# Antibody Fv designs against a Polaribacter plasmid stabilization protein

Target: MIIKWTDLAYDSFEDEIDFIINKWNKKEALKFSVLVQGFLILLEENPYLGKMSSYKGFRQFVLSTQTKIWYKIDEKMEIIYISFFWNNKKHPTNLIKYLK

Starting Fv, with heavy (HC) and light (LC) chains each numbered sequentially: VH: DVQLQESGPSLVKPSQTLSLTCSVTGDSVSNRGWSWIRKFPGNRLEYMGYVTRKGVATYNPSLKSRISITRDTSKNQYYLDLNSVTTEDTATYYCANINLNYWGQGTLVTVSA VL: DIVLTQSPATLSVTPGNSVSLSCRASQSVGFILHWYQQKSHESPRLLIKYAIVRMSGIPSRFRGRGRGTRFRLSINSVETEDFGMYFCQQDDDFPPTFGGGTKLEIK

The predicted pose of the binder on its target:
Amino acid sequence: MIIKWTDLAYDSFEDEIDFIINKWNKKEALKFSVLVQGFLILLEENPYLGKMSSYKGFRQFVLSTQTKIWYKIDEKMEIIYISFFWNNKKHPTNLIKYLK
Amino acid sequence: DVQLQESGPSLVKPSQTLSLTCSVTGDSVSNRGWSWIRKFPGNRLEYMGYVTRKGVATYNPSLKSRISITRDTSKNQYYLDLNSVTTEDTATYYCANINLNYWGQGTLVTVSA
Amino acid sequence: DIVLTQSPATLSVTPGNSVSLSCRASQSVGFILHWYQQKSHESPRLLIKYAIVRMSGIPSRFRGRGRGTRFRLSINSVETEDFGMYFCQQDDDFPPTFGGGTKLEIK
């Protein structure tokens, strides 16, 4: 399947990069980027790796102890839409805003 | 391993339809999405379109009225039809999977009177 | 369509030396930028996916970097088997587009 990113996905990914740089360093942020891009390659062949959520066809996958990746599948067009990255340190009410 | 092989005419006259076949081995044509790409003289690559596992095709807008991508699951093949060709359609044509990590060998098609 | 501009068009290098190839996008593609090698009379070979991830079997002397609009492919200690064409390709926006290529040739 083809991977596409939403604007929210790009924005939330940058937030995760900034979080990692501030907490650790740029080297750890690069490792996270490699982890994400490696996961996307795996997801192309295995779209259903993420668990189905109770929210409107969203799937989620645990990337690290603090970060989940959320995505949707358009099976007809063979597109996986990376919807956003979620950090466990954020207030849970903000998650609902991403899921609308 | 997935292997792809293009076949079809090497010479087509202007205004005719260019028809190519991609034969797939090592996987079922129904298990993946498949693409056509062409490389013009001068090394310019152009993505032409793809067909999904469910048989839905999406085309480069530059070609949309002229292009058709179809498949035959019983023969394990998929196809390119390009209508109303001109000399500007002279290129090496490649079949590939949708993720562009398996490619055929390429076949040169010349459009000439 | 997103235009990818590769530079230089040609690199002449003595084996053992290192090179760096540039790809610039007309708008941000995030990191959805891939690198291919095409040798004479061969089909394209995927080297680097998502800007930085080497595909299986690709030697570690190949290294990708970049994000947004500016990307580079580095080849440390070029070997004779490395000569050929190199293309970048974006898949952030449909249709996917390719750069014009960089030819790596023996000096």

All structures and binding outcomes here come from computed predictions, not measurements.

## Leucine in place of HC Ile98, serine in place of LC Asp91

HC Ile98 rests against target Ile2, and LC Asp91 forms a salt bridge and backbone hydrogen bond with target Lys4. Once evaluated, this binder is predicted to bind far more strongly than the start and becomes the working design.

HC Leu98 reaches target Met1, Ile2 and Glu78, while LC Ser91 only grazes target Ile3. Broader packing may outweigh the lost bridge, though neither substitution is isolated.

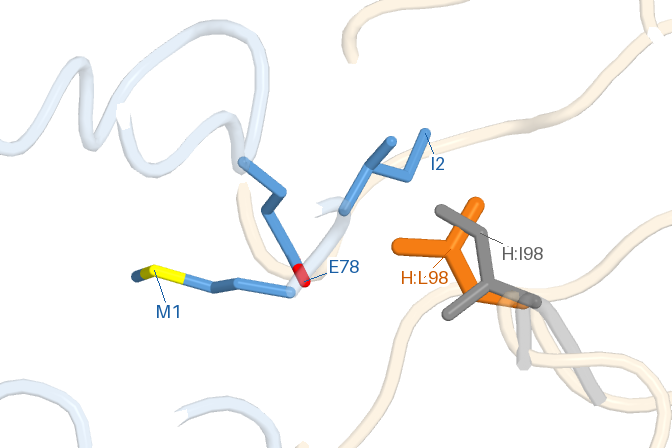
Leucine (orange) in place of HC Ile98 (gray), with target Met1, Ile2 and Glu78 (blue). Dashes in these pictures mark polar contacts in a single prediction; the discussion ignores those that don't recur across predictions.

## Glycine in place of HC Arg53, tyrosine in place of HC Leu98, aspartate in place of LC Gly30

HC Arg53 pairs with target Glu78, HC Leu98 covers target Met1, Ile2 and Glu78, and LC Gly30 skims target Tyr10. With these substitutions, the binder likely ranks far below the working design.

No reliable pose emerges. Losing the arginine's charge or crowding HC position 98 could be responsible.

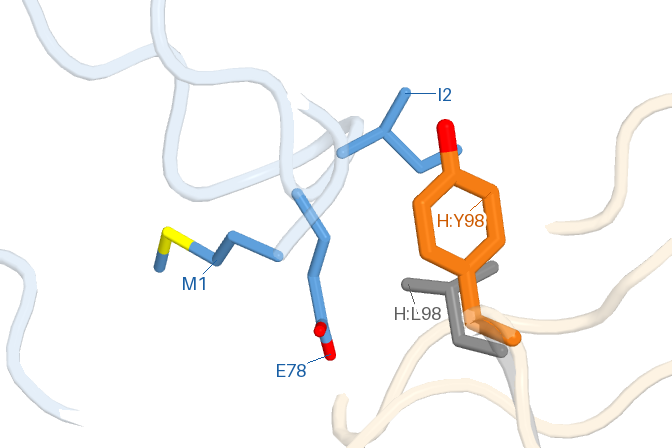
Tyrosine in place of HC Leu98, overlaid on the earlier pose, with target Met1, Ile2 and Glu78.

## Proline in place of HC Val56, valine in place of LC Asp92

HC Val56 lies against target Lys76, and LC Asp92 hydrogen-bonds to target Tyr10. What these substitutions do is sharply reduce predicted binding.

HC Pro56 hardly reaches Lys76, and LC Val92 bonds instead to target Lys4 through its backbone. Proline may distort CDR-H2.

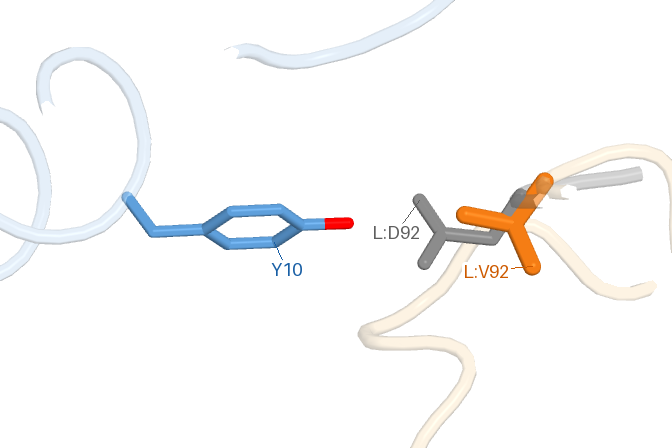
Valine in place of LC Asp92, with target Tyr10.

## Serine in place of HC Asn99, isoleucine in place of LC Val53, asparagine in place of LC Ser91

HC Asn99 hydrogen-bonds to the target's Met1 backbone, LC Val53 meets target Gln37 and Ile41, and LC Ser91 grazes target Ile3. This binder is predicted to bind about as strongly as the working design, which stays.

HC Ser99 bonds to target Glu44, LC Ile53 adds target Gly38, and the LC Asn91 backbone bonds to target Lys4. LC Val29 loses its bond to target Tyr10, so gains and losses may cancel.

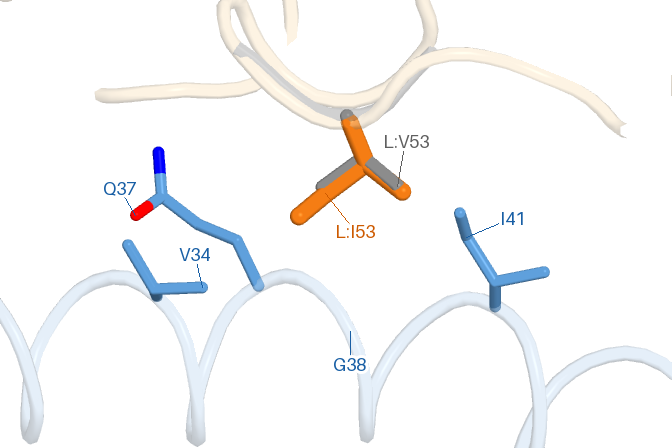
Isoleucine in place of LC Val53, with target Val34, Gln37, Gly38 and Ile41.

## Glycine in place of HC Val56, lysine in place of LC Ser91, leucine in place of LC Phe94

HC Val56 contacts target Lys76, while LC Ser91 and LC Phe94 brush target Ile3 and Lys4, respectively. With all three replaced, the binder likely falls far below the working design.

Its pose is uncertain. Glycine removes a packing side chain, and target Lys4 may repel the new lysine.

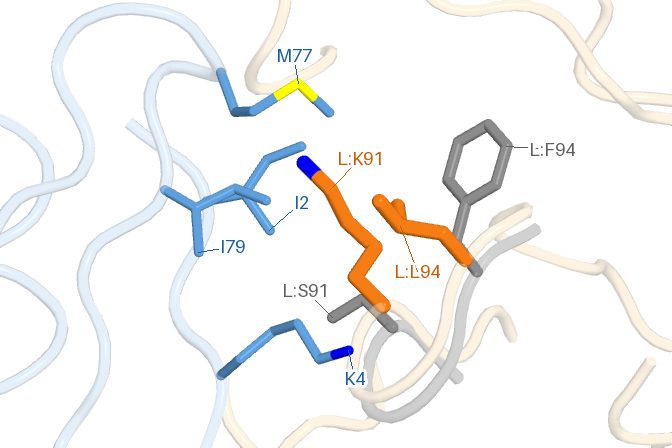
Lysine in place of LC Ser91 and leucine in place of LC Phe94, with target Ile2, Lys4, Met77 and Ile79.

## Methionine in place of HC Tyr50, histidine in place of LC Ser91

HC Tyr50 contacts target Ile2 and hydrogen-bonds to the target's Met77 backbone; LC Ser91 grazes target Ile3. These substitutions basically leave predicted binding as it was, and neither is kept.

HC Met50 retains only the Ile2 contact. LC His91 may compensate by packing against Ile2 and bonding to Ile3 and target Lys4.

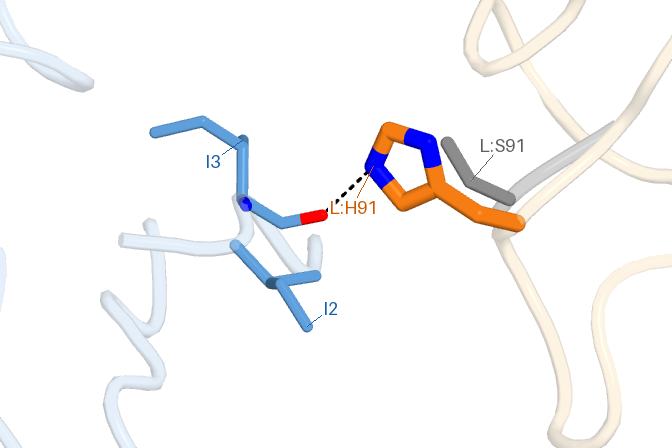
Histidine in place of LC Ser91, with target Ile2 and Ile3.

## Serine in place of LC Ile52, aspartate in place of LC Ser91

LC Ile52 sits on the target's helical Val34 and Gln37; LC Ser91 makes little contact. This binder is expected to bind far more weakly than the working design.

LC Ser52 trades packing for a hydrogen bond to Gln37, and LC Asp91 does not recover its salt bridge. Lost nonpolar contact and a poorly paired charge are both plausible costs.

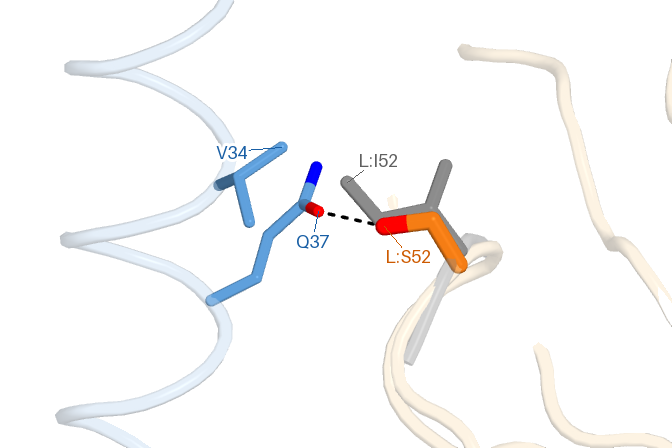
Serine in place of LC Ile52, with target Val34 and Gln37.

## Tyrosine in place of HC Thr52, glutamate in place of HC Thr58

HC Thr52 hydrogen-bonds to the target's Lys76 backbone and nestles against target Met77 and Glu78; HC Thr58 skims Met77. With these substitutions, the binder likely ranks far below the working design.

No dependable pose is found. Tyrosine may be too bulky here, and glutamate adds charge near an acidic stretch.

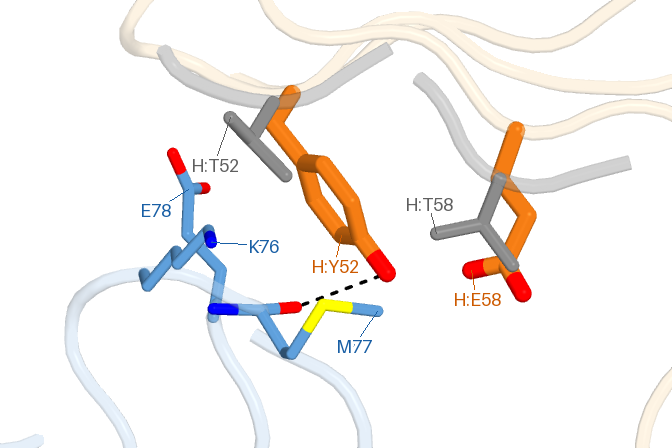
Tyrosine in place of HC Thr52 and glutamate in place of HC Thr58, with target Lys76, Met77 and Glu78.

## Asparagine in place of HC Gly33, leucine in place of LC Phe94

HC Gly33 lightly touches target Glu78, as LC Phe94 does target Lys4. The pair's effect is to cut predicted binding steeply.

HC Asn33 bonds to Glu78, but HC Arg53 loses its packing and backbone bond there, suggesting competition for space. HC Arg32 also loses its salt bridge to target Glu45, while LC Asp93 gains one to Lys4. LC Leu94 remains peripheral.

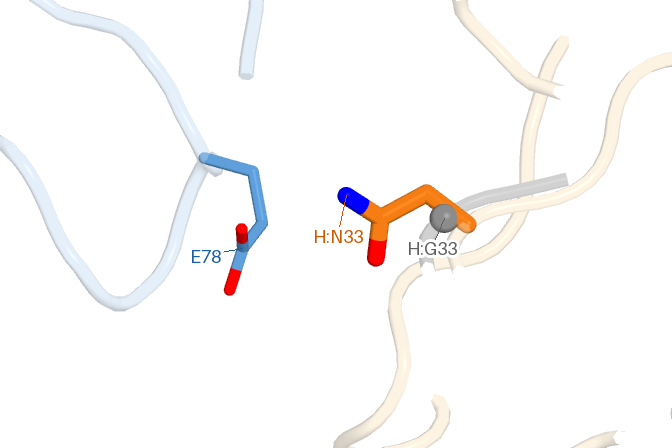
Asparagine in place of HC Gly33, with target Glu78.

## Glutamine in place of HC Gly33, leucine in place of LC Asp92

HC Gly33 borders target Glu78, and LC Asp92 bonds to target Tyr10. This binder is predicted to bind much more weakly than the working design.

The pose is unresolved. Glutamine may crowd the Glu78 site, and leucine cannot supply aspartate's hydrogen bond.

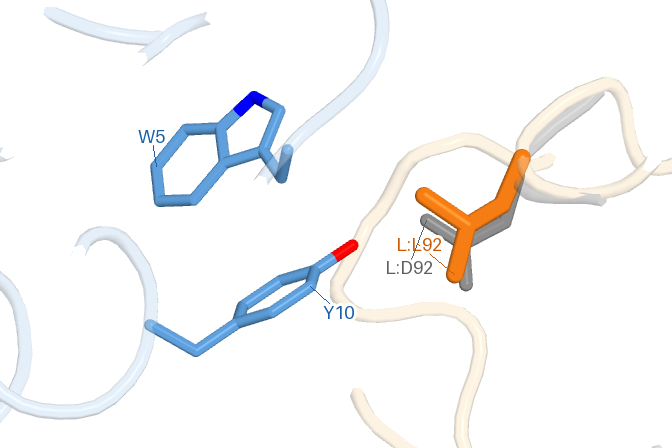
Leucine in place of LC Asp92, overlaid on the earlier pose, with target Trp5 and Tyr10.

## Histidine in place of LC Gly30, lysine in place of LC Asp92

LC Gly30 skims target Tyr10, LC Asp92's hydrogen-bond partner. With these substitutions, the binder likely ranks above the working design, and it takes over that role.

LC His30 lies against target Trp5, Tyr10 and Phe13, while LC Lys92 makes only glancing contacts. Ring packing on this aromatic patch plausibly outweighs several lost LC contacts, though lysine may contribute.

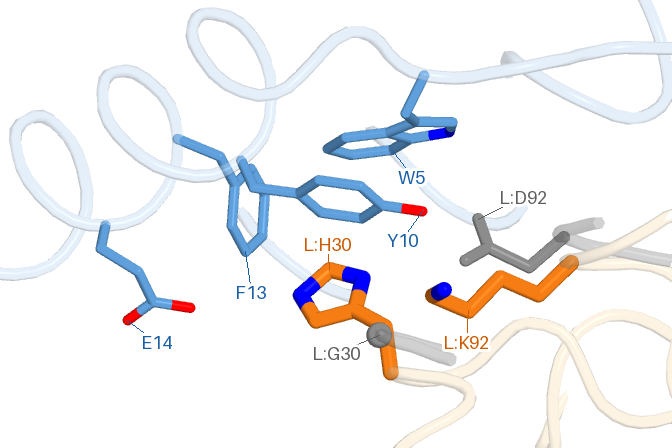
Histidine in place of LC Gly30 and lysine in place of LC Asp92, with target Trp5, Tyr10, Phe13 and Glu14.

## Serine in place of HC Thr52, leucine in place of LC Lys49

HC Thr52 contacts target Lys76, Met77 and Glu78. In the framework, LC Lys49 lies along target Ile41 and forms a salt bridge with target Glu44. What these substitutions do is greatly weaken predicted binding.

No trustworthy pose results. Losing either threonine's methyl group or lysine's charge could matter.

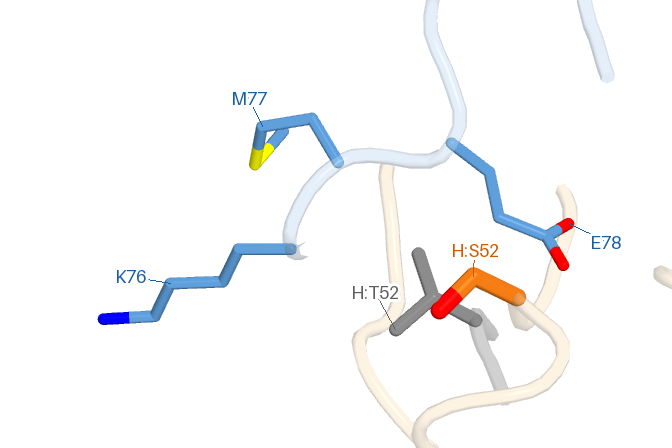
Serine in place of HC Thr52, with target Lys76, Met77 and Glu78.

## Alanine in place of HC Gly33, proline in place of HC Leu98, leucine in place of HC Asn99

HC Gly33 grazes target Glu78, HC Leu98 covers target Met1, Ile2 and Glu78, and HC Asn99 bonds to Met1. This binder is predicted to bind more strongly than the working design and replaces it.

HC Ala33 still only grazes Glu78, HC Pro98 keeps Ile2, and HC Leu99 spans Met1, Ile2 and target Glu44. The HC Arg32 salt bridge disappears. Nonpolar coverage and a stiffer CDR-H3 may both help.

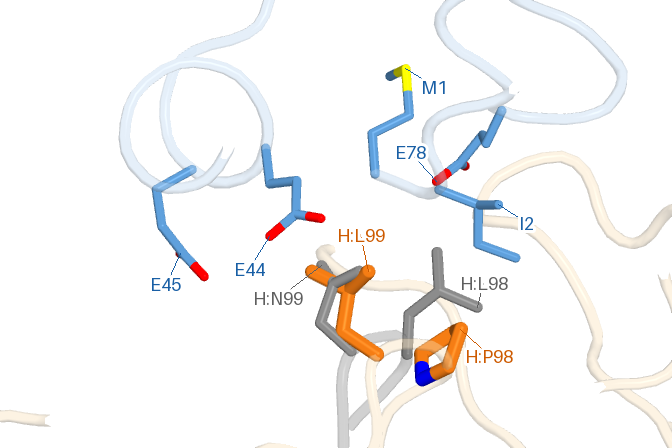
Leucine in place of HC Asn99 and proline in place of HC Leu98, with target Met1, Ile2, Glu44, Glu45 and Glu78.

## Phenylalanine in place of LC His30, alanine in place of LC Lys49

LC His30 covers the target's aromatic patch, and LC Lys49 contacts target Ile41 and Glu44. With both replaced, the binder likely ranks far below the working design.

The pose is unreliable. Phenylalanine preserves a ring, so the missing Glu44 salt bridge is the more obvious suspect.

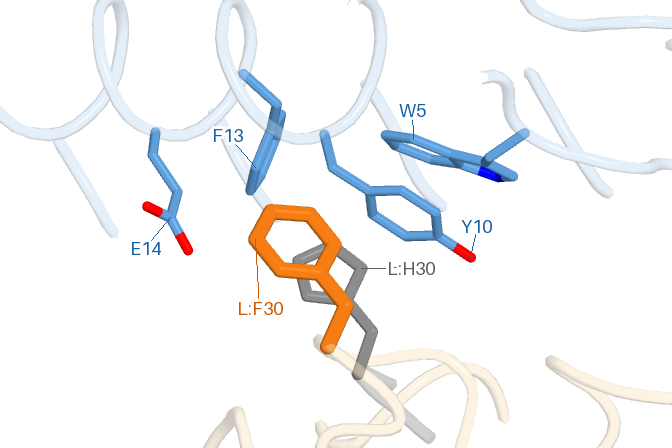
Phenylalanine in place of LC His30, with target Trp5, Tyr10, Phe13 and Glu14.

## Isoleucine in place of HC Leu99, glutamine in place of LC Lys49, phenylalanine in place of LC Tyr50

HC Leu99, LC Lys49 and LC Tyr50 all contact target Glu44; the tyrosine also covers target Gln37, Leu40 and Ile41. Together, these substitutions sharply lower predicted binding.

No clear pose emerges. Glu44 loses both a counter-charge and a hydrogen-bonding hydroxyl, which may leave it poorly satisfied.

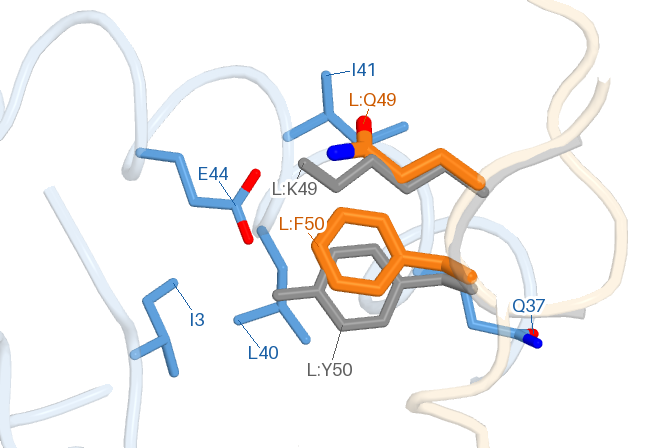
Phenylalanine in place of LC Tyr50 and glutamine in place of LC Lys49, overlaid on the earlier pose, with target Ile3, Gln37, Leu40, Ile41 and Glu44.

## Serine in place of HC Leu99, isoleucine in place of LC His30, methionine in place of LC Ile52

HC Leu99 covers target Met1, Ile2 and Glu44, LC His30 the aromatic patch, and LC Ile52 target Val34 and Gln37. This binder is predicted to bind far more weakly than the working design.

HC Ser99 hardly touches the target, and LC Lys92 loses its packing against target Tyr10. LC Ile30 and LC Met52 retain their predecessors' partners, pointing tentatively to lost CDR-H3 packing.

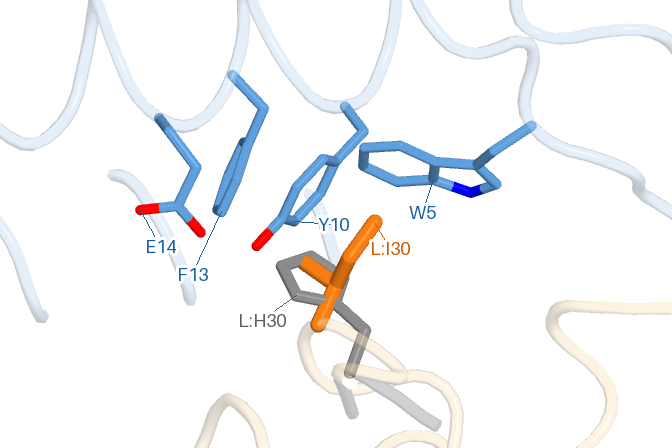
Isoleucine in place of LC His30, with target Trp5, Tyr10, Phe13 and Glu14.

## The overall best design

The best design carries HC Ala33, Pro98 and Leu99 with LC His30, Ser91 and Lys92. It is predicted to bind far more strongly than the start, with a confidently modelled interface.

Sequence: VH: DVQLQESGPSLVKPSQTLSLTCSVTGDSVSNRAWSWIRKFPGNRLEYMGYVTRKGVATYNPSLKSRISITRDTSKNQYYLDLNSVTTEDTATYYCANPLLNYWGQGTLVTVSA VL: DIVLTQSPATLSVTPGNSVSLSCRASQSVHFILHWYQQKSHESPRLLIKYAIVRMSGIPSRFRGRGRGTRFRLSINSVETEDFGMYFCQQSKDFPPTFGGGTKLEIK

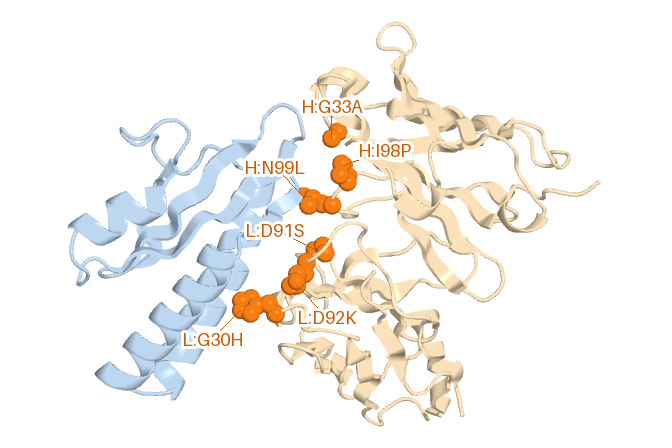
The final complex, with the target pale blue, the binder pale orange and side chains that differ from the start as orange spheres.

## What this target wants from a binder

The predictions favor nonpolar side chains at HC 98 and 99 over target Met1 and Ile2, and rings at LC 30 and 31 against target Trp5, Tyr10 and Phe13. Along the target's helix, they favor aliphatic residues at LC 52 and 53, with LC Lys49 and LC Tyr50 satisfying target Glu44. Target Lys76 to Glu78 suits compact HC Thr52 and HC Val56, plus positively charged HC Arg53.

They disfavor replacing LC Lys49 with a neutral residue, enlarging HC 33 beyond alanine, and altering HC Thr52, HC Val56 or LC Phe94. LC 91 appears to tolerate neutral polar residues better than charged ones. Every design combines substitutions, so these preferences remain inferences.